# An antibody Fv against a sigma-70 ECF-like helix-turn-helix domain

One arginine stands out on this target, projecting from a basic helix toward acidic side chains on both chains of an antibody Fv. It belongs to an RNA polymerase sigma-70 ECF-like HTH domain-containing protein from the Bacteroidota/Chlorobiota group. Every structure and outcome here is computed, and none has experimental confirmation.

Target: MTLEEALAQPSARLELLLDLDEALNRLGELDERLVQVVEYHFFAGLSQQEIADKLGVSVRTVRRDWIKAKAWLTRELRAYDPDPPNR

Starting Fv: VH: EVQLVQSGAEVKKPGASVKVSCKASGYTFTDYDMYWVRQAPGQGLEWIGEIDPESGETNFNEKFKSRATLTVDTSTSTAYLELSSLRSEDTAVYYCAREDVDQYWGQGTLVTVSS VL: DIQMTQSPSSLSASVGDRVTITCKASQNVISGRAWFQQKPGKAPKGLIYSTDLLVSGVPSRFSGSGSGTDFTLTISSLQPEDFATYYCQQDSDDSDTFGQGTKVEIK

Computed backbone of the complex, before any changes:
Amino acid sequence: MTLEEALAQPSARLELLLDLDEALNRLGELDERLVQVVEYHFFAGLSQQEIADKLGVSVRTVRRDWIKAKAWLTRELRAYDPDPPNR
Amino acid sequence: EVQLVQSGAEVKKPGASVKVSCKASGYTFTDYDMYWVRQAPGQGLEWIGEIDPESGETNFNEKFKSRATLTVDTSTSTAYLELSSLRSEDTAVYYCAREDVDQYWGQGTLVTVSS
Amino acid sequence: DIQMTQSPSSLSASVGDRVTITCKASQNVISGRAWFQQKPGKAPKGLIYSTDLLVSGVPSRFSGSGSGTDFTLTISSLQPEDFATYYCQQDSDDSDTFGQGTKVEIK
Repeated sequence: MTLEEALAQPSARLELLLDLDEALNRLGELDERLVQVVEYHFFAGLSQQEIADKLGVSVRTVRRDWIKAKAWLTRELRAYDPDPPNR
Repeated sequence: EVQLVQSGAEVKKPGASVKVSCKASGYTFTDYDMYWVRQAPGQGLEWIGEIDPESGETNFNEKFKSRATLTVDTSTSTAYLELSSLRSEDTAVYYCAREDVDQYWGQGTLVTVSS
Repeated sequence: DIQMTQSPSSLSASVGDRVTITCKASQNVISGRAWFQQKPGKAPKGLIYSTDLLVSGVPSRFSGSGSGTDFTLTISSLQPEDFATYYCQQDSDDSDTFGQGTKVEIK
């Protein structure tokens, strides 16, 4: 399940947003610009060009940052595995 | 499964050109940039440039900008590097790689330039 | 153009050793510092991206760190499969450059 698909599920939405916030805090300790790219994309709704303008970098850098951040977050949130039926 | 399969080894004389192909499979070709790297015998890695297969936009290492051409054929999911005005210093293994954190690389193409 | 200088150019080590390879950029790198492993006759394999983020499937004994112009790759306990050549890379706004490589050999 992708991050976008998970956010569309009402039953998991609050817990996912809290887990996303925690994951972004951890990512920020490793690479602050990756967090900025994610936040501008998801919460401010900016295009990659608009993000590039905001951050003072090229669209190439934003595109590469997005790929890295998405891969890292997908692995962090995938480790958040639903409990088995009899837990 | 992502695969990048490159064309075979080439032997060229100084002053000639070479065109190396890189056929991609296992993913949507236009979703990822393709970049090119070379490695002279016993030497390190040297970035040549990259191409966005959707738009055709390229970026080059300044060292190669005047001699290197990057193209794609989206109907065959194939990227091409052409390097002109070859010199003996251009003898190297040439690699294509898909720009991604997972780092998928072609098997390499040896280009030998000798008189 | 950003120049990348690795040190050492080669080193000899034993299984179990802690190994540190350094890379120095000629100017500050905004992000996109990566590390690659290459074995003879093989294409390079990514290890680290964005200075300290592990590529999927890379063992946790590999780690990266650094800031500004200086960054490092550390192998906490060298294993037999880790004898290879290692390259640092930066992927700045308009170019990628690699360090010259560090060969890690068995002692």

Numbering runs sequentially along each chain. The arginine is target Arg64, initially paired with heavy-chain Glu50 and Glu99 and light-chain Asp91 and Asp96. Its basic neighbours include Arg60, Arg63 and Lys68. Each mutant is made from, and compared with, the baseline: the best design so far.

## Heavy-chain N59S

The bottom line on N59S is that predicted binding is unaffected. In CDR-H2, asparagine and serine alike only graze target Arg60, so shortening the side chain changes little. The baseline stands.

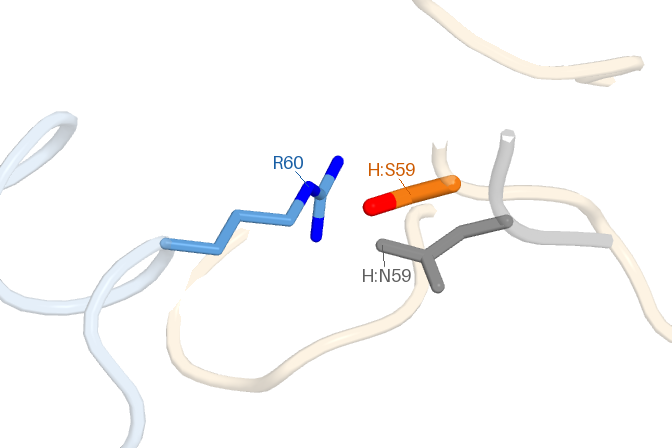
Heavy-chain N59S beside target Arg60, with the old side chain gray, the new one orange and target residues blue. The close-ups each come from a single predicted structure, whose polar contacts are dashed; only those that persist from model to model count as bonds in the text.

## Light-chain I30G

With I30G, the binder is predicted to bind more strongly than the baseline. Ile30 of CDR-L1 brushes target Arg33, whereas glycine lies loosely against target Leu30 and Asp31. The pose shifts, and light-chain Ser31 trades its hydrogen bond to Arg33 for packing and hydrogen bonds with Asp31. Removing a branched side chain may let the loop settle, outweighing contacts lost at target Lys68 and Arg75. The edit is kept.

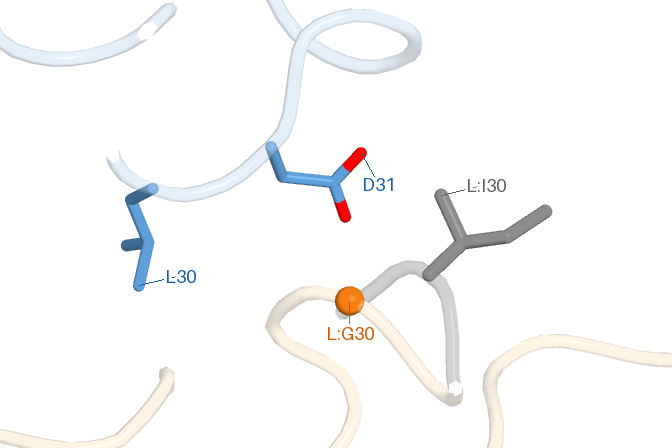
Light-chain I30G near target Leu30 and Asp31, with the old binder laid onto the new pose.

## Heavy-chain E99Q / light-chain S92Y

Against the target, E99Q/S92Y is predicted to outperform the baseline. In CDR-H3, Gln99 still packs against target Arg64, with a hydrogen bond replacing the salt bridge. In CDR-L3, Tyr92 keeps the backbone hydrogen bond to target Arg33 and adds packing, as suits an aromatic ring beside arginine. This mutant cannot apportion the credit, and both edits go forward.

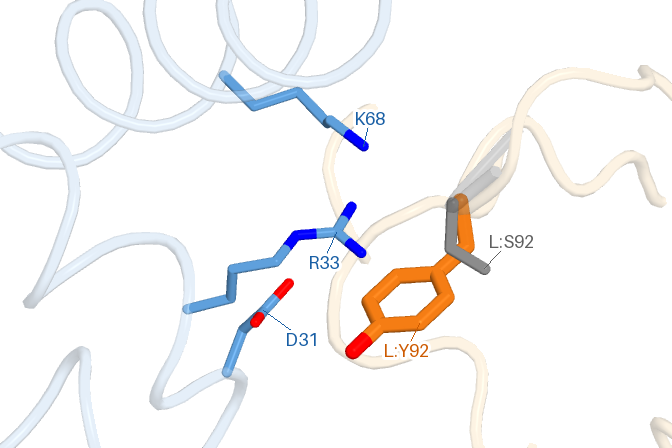
Light-chain S92Y with target Asp31, Arg33 and Lys68.

## Light-chain Y92G/D94H

For Y92G/D94H, the prediction is poorer binding. Gly92 leaves target Arg33, and its backbone bonds to target Arg60 instead. Asp94, also in CDR-L3, hydrogen-bonds to target Ser58 and Thr61, but histidine merely skims Ser58 and Arg60. The pose shifts too. Either edit could be responsible, and neither is kept.

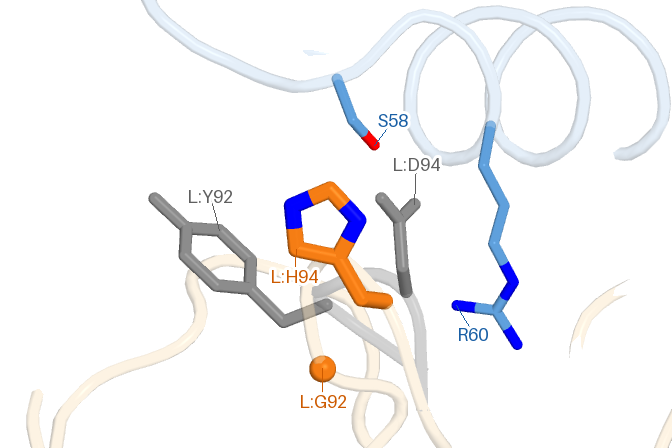
Light-chain Y92G/D94H near target Ser58 and Arg60, with the old binder laid onto the new pose.

## Light-chain Y92S

The Y92S mutant is expected to bind more weakly than the baseline. Serine preserves the backbone hydrogen bond to target Arg33 but loses the packing. Because heavy-chain Gln99 remains, this reversion isolates a contribution from tyrosine, probably through its contact with the arginine. Tyr92 stays.

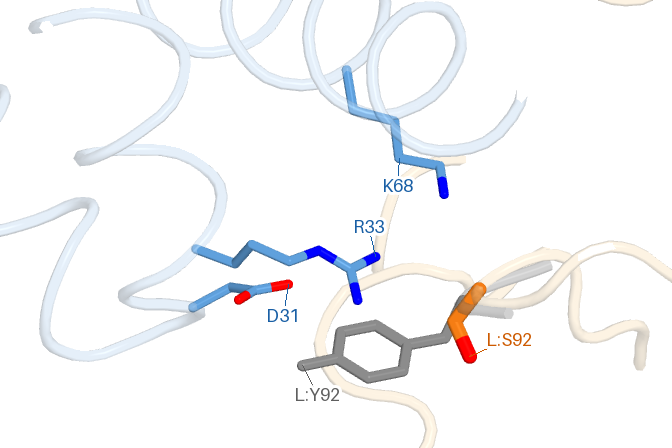
Light-chain Y92S with target Asp31, Arg33 and Lys68.

## Heavy-chain D31N

In the model, D31N performs on par with the baseline. Neither residue at this CDR-H1 position touches the target consistently, which may explain why the charge is dispensable. The edit is not carried forward.

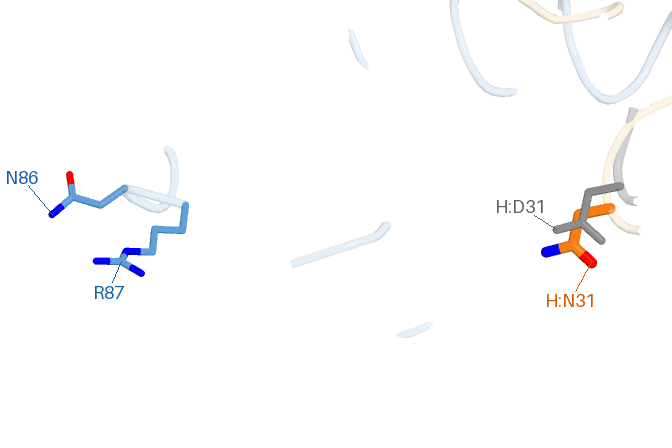
Heavy-chain D31N with target Asn86 and Arg87.

## Light-chain D52E/D94N

The computed verdict on D52E/D94N is much poorer binding. Asp52 of CDR-L2 holds target Arg75 by a salt bridge and a backbone hydrogen bond, while the longer glutamate rests against target Leu30 instead. Neutral Asn94 bonds to target Ser58 but no longer Thr61. The pose shifts, and light-chain Leu53 leaves target Ala71 and Arg75. These chemically modest edits cannot be judged separately, and both are dropped.

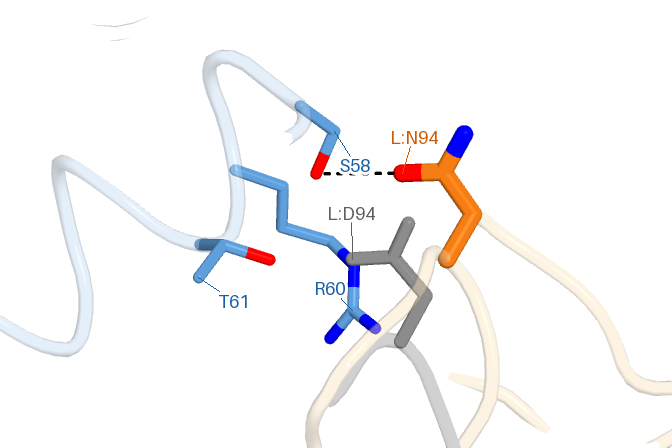
Light-chain D94N with target Ser58, Arg60 and Thr61.

## Light-chain D94Y

Carrying D94Y, the binder is predicted to bind far more weakly than the baseline. Tyrosine packs against target Ser58 and bonds to its backbone, but loses the hydrogen bond to target Thr61. Light-chain Asp93 and Asp96 also lose bonds to target Arg60. A carboxylate seems to suit this spot at the start of the basic helix much better than a bulky, neutral ring. Asp94 stays.

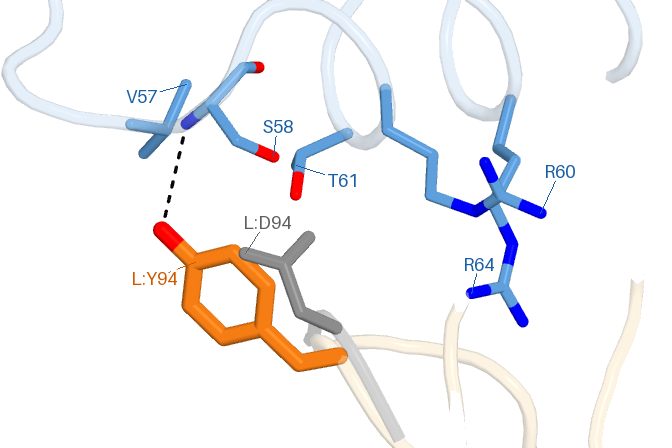
Light-chain D94Y with target Val57, Ser58, Arg60, Thr61 and Arg64.

## Heavy-chain D33E/D52G

Against the target, D33E/D52G is predicted to match the baseline. Asp33 of CDR-H1 pairs with target Arg63 and Arg64, but glutamate pairs only with Arg63. Gly52 in CDR-H2 gives up a salt bridge to Arg63, while heavy-chain Asn59 gains packing against target Arg60. The acids here may be partly redundant. The baseline is unchanged.

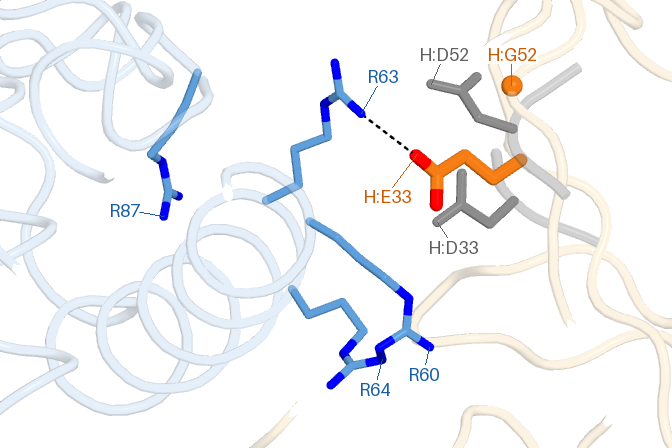
Heavy-chain D33E/D52G with target Arg60, Arg63, Arg64 and Arg87.

## Light-chain S50P

The bottom line on S50P is improved predicted binding. Ser50 of CDR-L2 packs against target Lys68, and proline extends that contact to target Ala71. Its nonpolar ring plausibly suits the lysine's hydrocarbon stem and the alanine's methyl group. Light-chain Asp91 gains packing against Lys68, and heavy-chain Glu50 gains a salt bridge to target Arg63, although light-chain Asp52 releases target Arg75. Pro50 joins the baseline.

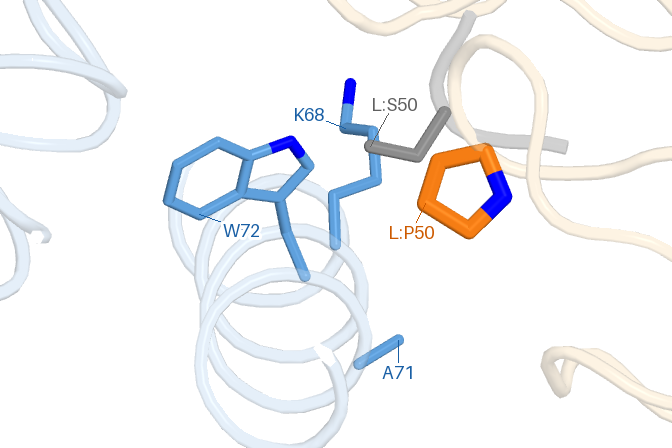
Light-chain S50P with target Lys68, Ala71 and Trp72.

## Heavy-chain E50D

The E50D mutant is expected to bind as strongly as the baseline. The shorter CDR-H2 acid no longer reaches target Arg63, but still packs against Arg60 and forms salt bridges with Arg60 and Arg64. That appears sufficient. Glu50 remains.

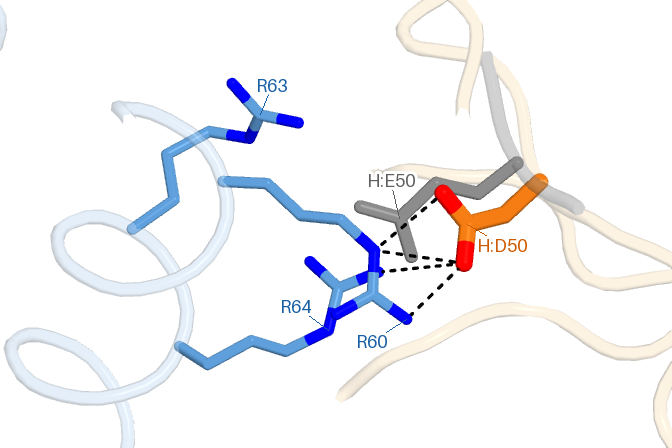
Heavy-chain E50D with target Arg60, Arg63 and Arg64.

## Heavy-chain E50L / light-chain Y92N

In the model, E50L/Y92N performs worse than the baseline. Leu50 packs against target Arg60 but cannot form salt bridges, although heavy-chain Asp33 picks up Arg60 and Arg64. Asn92, like serine earlier, keeps only the backbone hydrogen bond to target Arg33. Losing the tyrosine could explain the decline, so the cost of removing the acid is uncertain. Neither edit is kept.

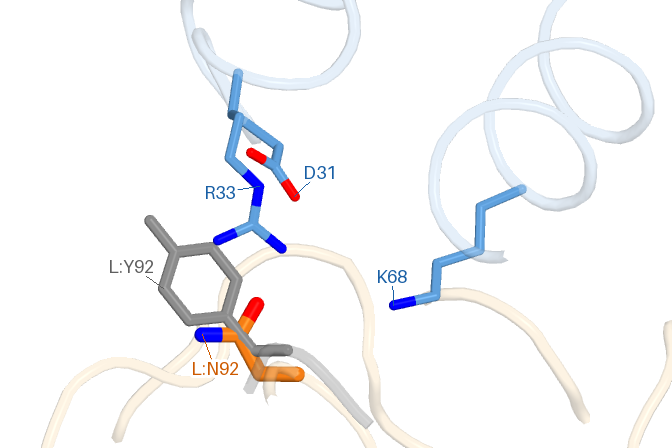
Light-chain Y92N with target Asp31, Arg33 and Lys68.

## Heavy-chain Y35I

For Y35I, predicted binding is essentially unchanged. Both side chains at this CDR-H1 position make only glancing contact with target Arg64, so the ring seems to add little. Heavy-chain Glu50 loses its bridge to target Arg63, again without evident cost. The baseline stands.

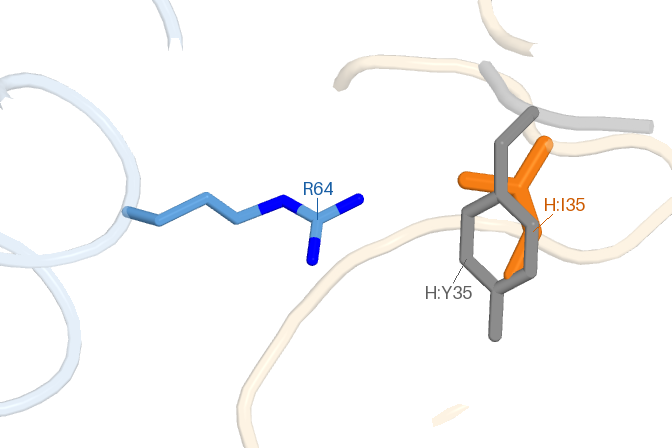
Heavy-chain Y35I beside target Arg64.

## Heavy-chain E54S/D100S

With E54S/D100S, the binder is predicted to bind about as strongly as the baseline. Glu54 of CDR-H2 has no lasting target contact, Asp100 of CDR-H3 only brushes target Ile67, and neither serine engages. Elsewhere, bridges to target Arg63 are lost and one to Arg75 returns. These peripheral acids appear expendable, but the edits are not adopted.

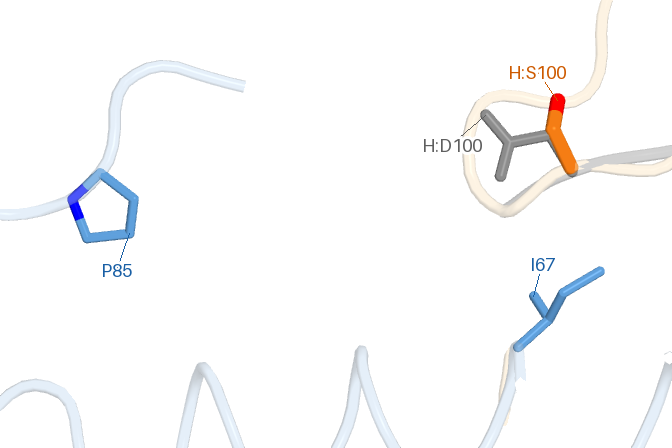
Heavy-chain D100S with target Ile67 and Pro85.

## Heavy-chain D100E / light-chain Y92T

Against the target, D100E/Y92T is expected to perform on par with the baseline. The longer Glu100 packs against target Ile67. Thr92 loses the packing against target Arg33, but adds a side-chain hydrogen bond to the backbone one. Contacts around target Arg64 also rearrange. Threonine's extra bond may replace the ring's contribution, or Glu100 may offset a loss. The baseline is retained.

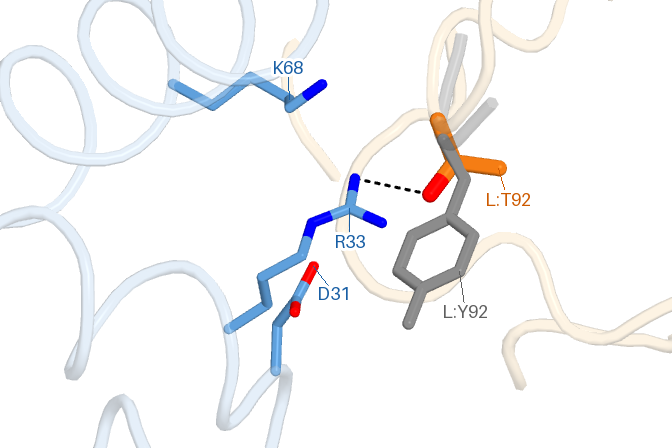
Light-chain Y92T with target Asp31, Arg33 and Lys68.

## Light-chain S31T

The computed verdict on S31T is that binding is unaffected. Threonine preserves the hydrogen bonds and packing with target Asp31, while its other packing contact moves from target Leu30 to Leu34. The shared hydroxyl probably makes the residues interchangeable. Ser31 stays.

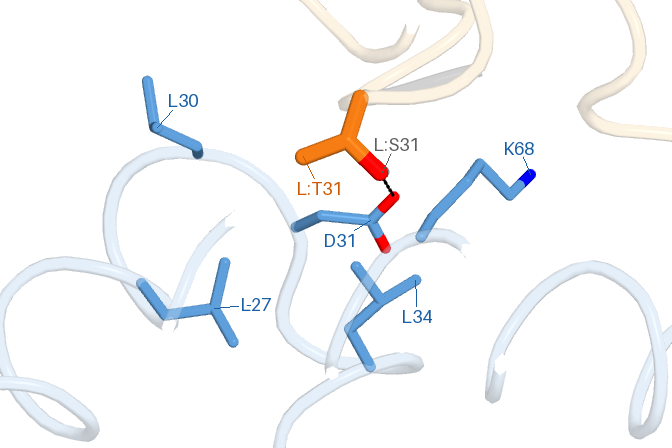
Light-chain S31T with target Leu27, Leu30, Asp31, Leu34 and Lys68.

## Heavy-chain D31R / light-chain D94E

The D31R/D94E mutant is predicted to bind as strongly as the baseline. Heavy-chain position 31 remains without a stable contact despite the charge reversal. Glu94 lacks the salt bridge that Asp94 now makes to target Arg60, but packs against target Ser58 and hydrogen-bonds to both Ser58 and Thr61. Histidine, asparagine and tyrosine all lose the Thr61 bond, which suggests that it matters. Neither edit goes forward.

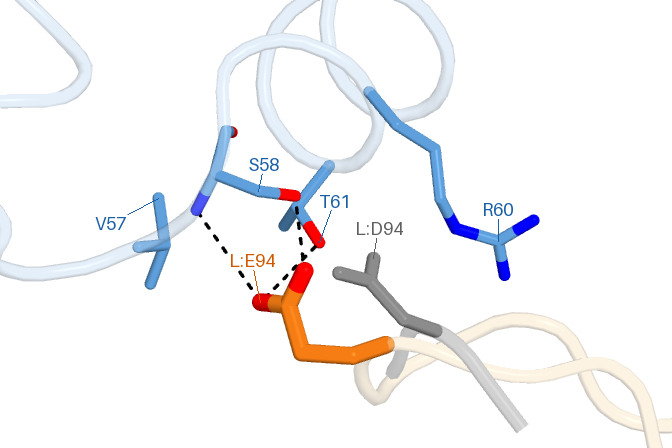
Light-chain D94E with target Val57, Ser58, Arg60 and Thr61.

## Heavy-chain D52Y

In the model, D52Y performs level with the baseline. Asp52 by now only grazes target Arg63. Tyrosine packs against it, but heavy-chain Glu50 and Glu57 lose their salt bridges to that arginine, so gains and losses may cancel. The edit is not kept.

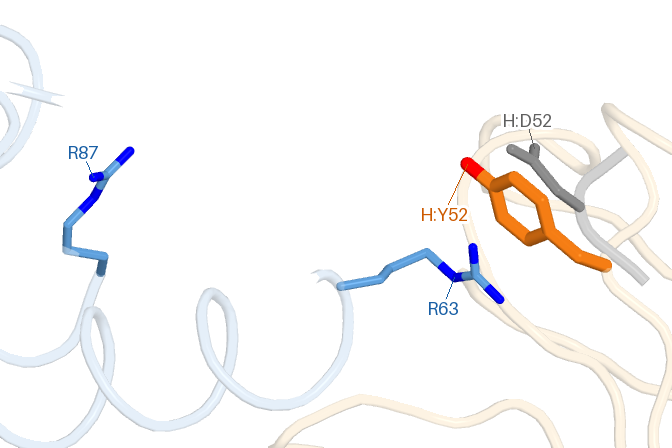
Heavy-chain D52Y with target Arg63 and Arg87.

## The final design

The best design combines light-chain I30G, S50P and S92Y with heavy-chain E99Q. It is predicted to bind far better than the starting Fv, with a confidently modelled interface.

Final Fv: VH: EVQLVQSGAEVKKPGASVKVSCKASGYTFTDYDMYWVRQAPGQGLEWIGEIDPESGETNFNEKFKSRATLTVDTSTSTAYLELSSLRSEDTAVYYCARQDVDQYWGQGTLVTVSS VL: DIQMTQSPSSLSASVGDRVTITCKASQNVGSGRAWFQQKPGKAPKGLIYPTDLLVSGVPSRFSGSGSGTDFTLTISSLQPEDFATYYCQQDYDDSDTFGQGTKVEIK

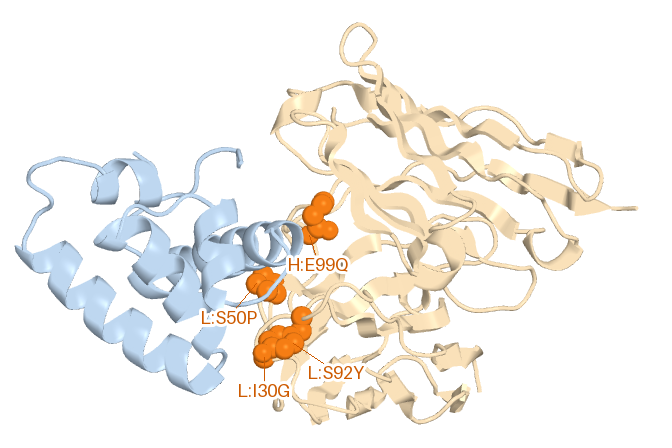
The final complex, with the target pale blue, the binder pale orange and side chains that differ from the start as orange spheres.

## What this target wants

The predictions favor an acidic cluster facing target Arg60, Arg63, Arg64 and Lys68, supplied by heavy-chain Asp33, Glu50 and Glu57 and light-chain Asp91 and Asp96. Heavy-chain positions 33 and 50 tolerate either acid, and neutral Gln99 can sit against Arg64. Light-chain position 94 looks more demanding, calling for a carboxylate that reaches target Ser58 and Thr61.

Around this cluster, the preferred light-chain residues are glycine at 30, a small hydroxyl residue at 31 for target Asp31, proline at 50 against target Lys68 and Ala71, and tyrosine at 92 against target Arg33. Threonine at 92 holds level, but is seen only alongside another edit.

The clearest things to avoid are tyrosine at light-chain 94 and serine at light-chain 92. Other non-acidic residues at 94, glycine or asparagine at 92, light-chain Glu52 and heavy-chain Leu50 are suspect, though each appears only in a paired edit. Changes tried at heavy-chain 31, 35, 52, 54, 59 and 100 bring no clear predicted gain.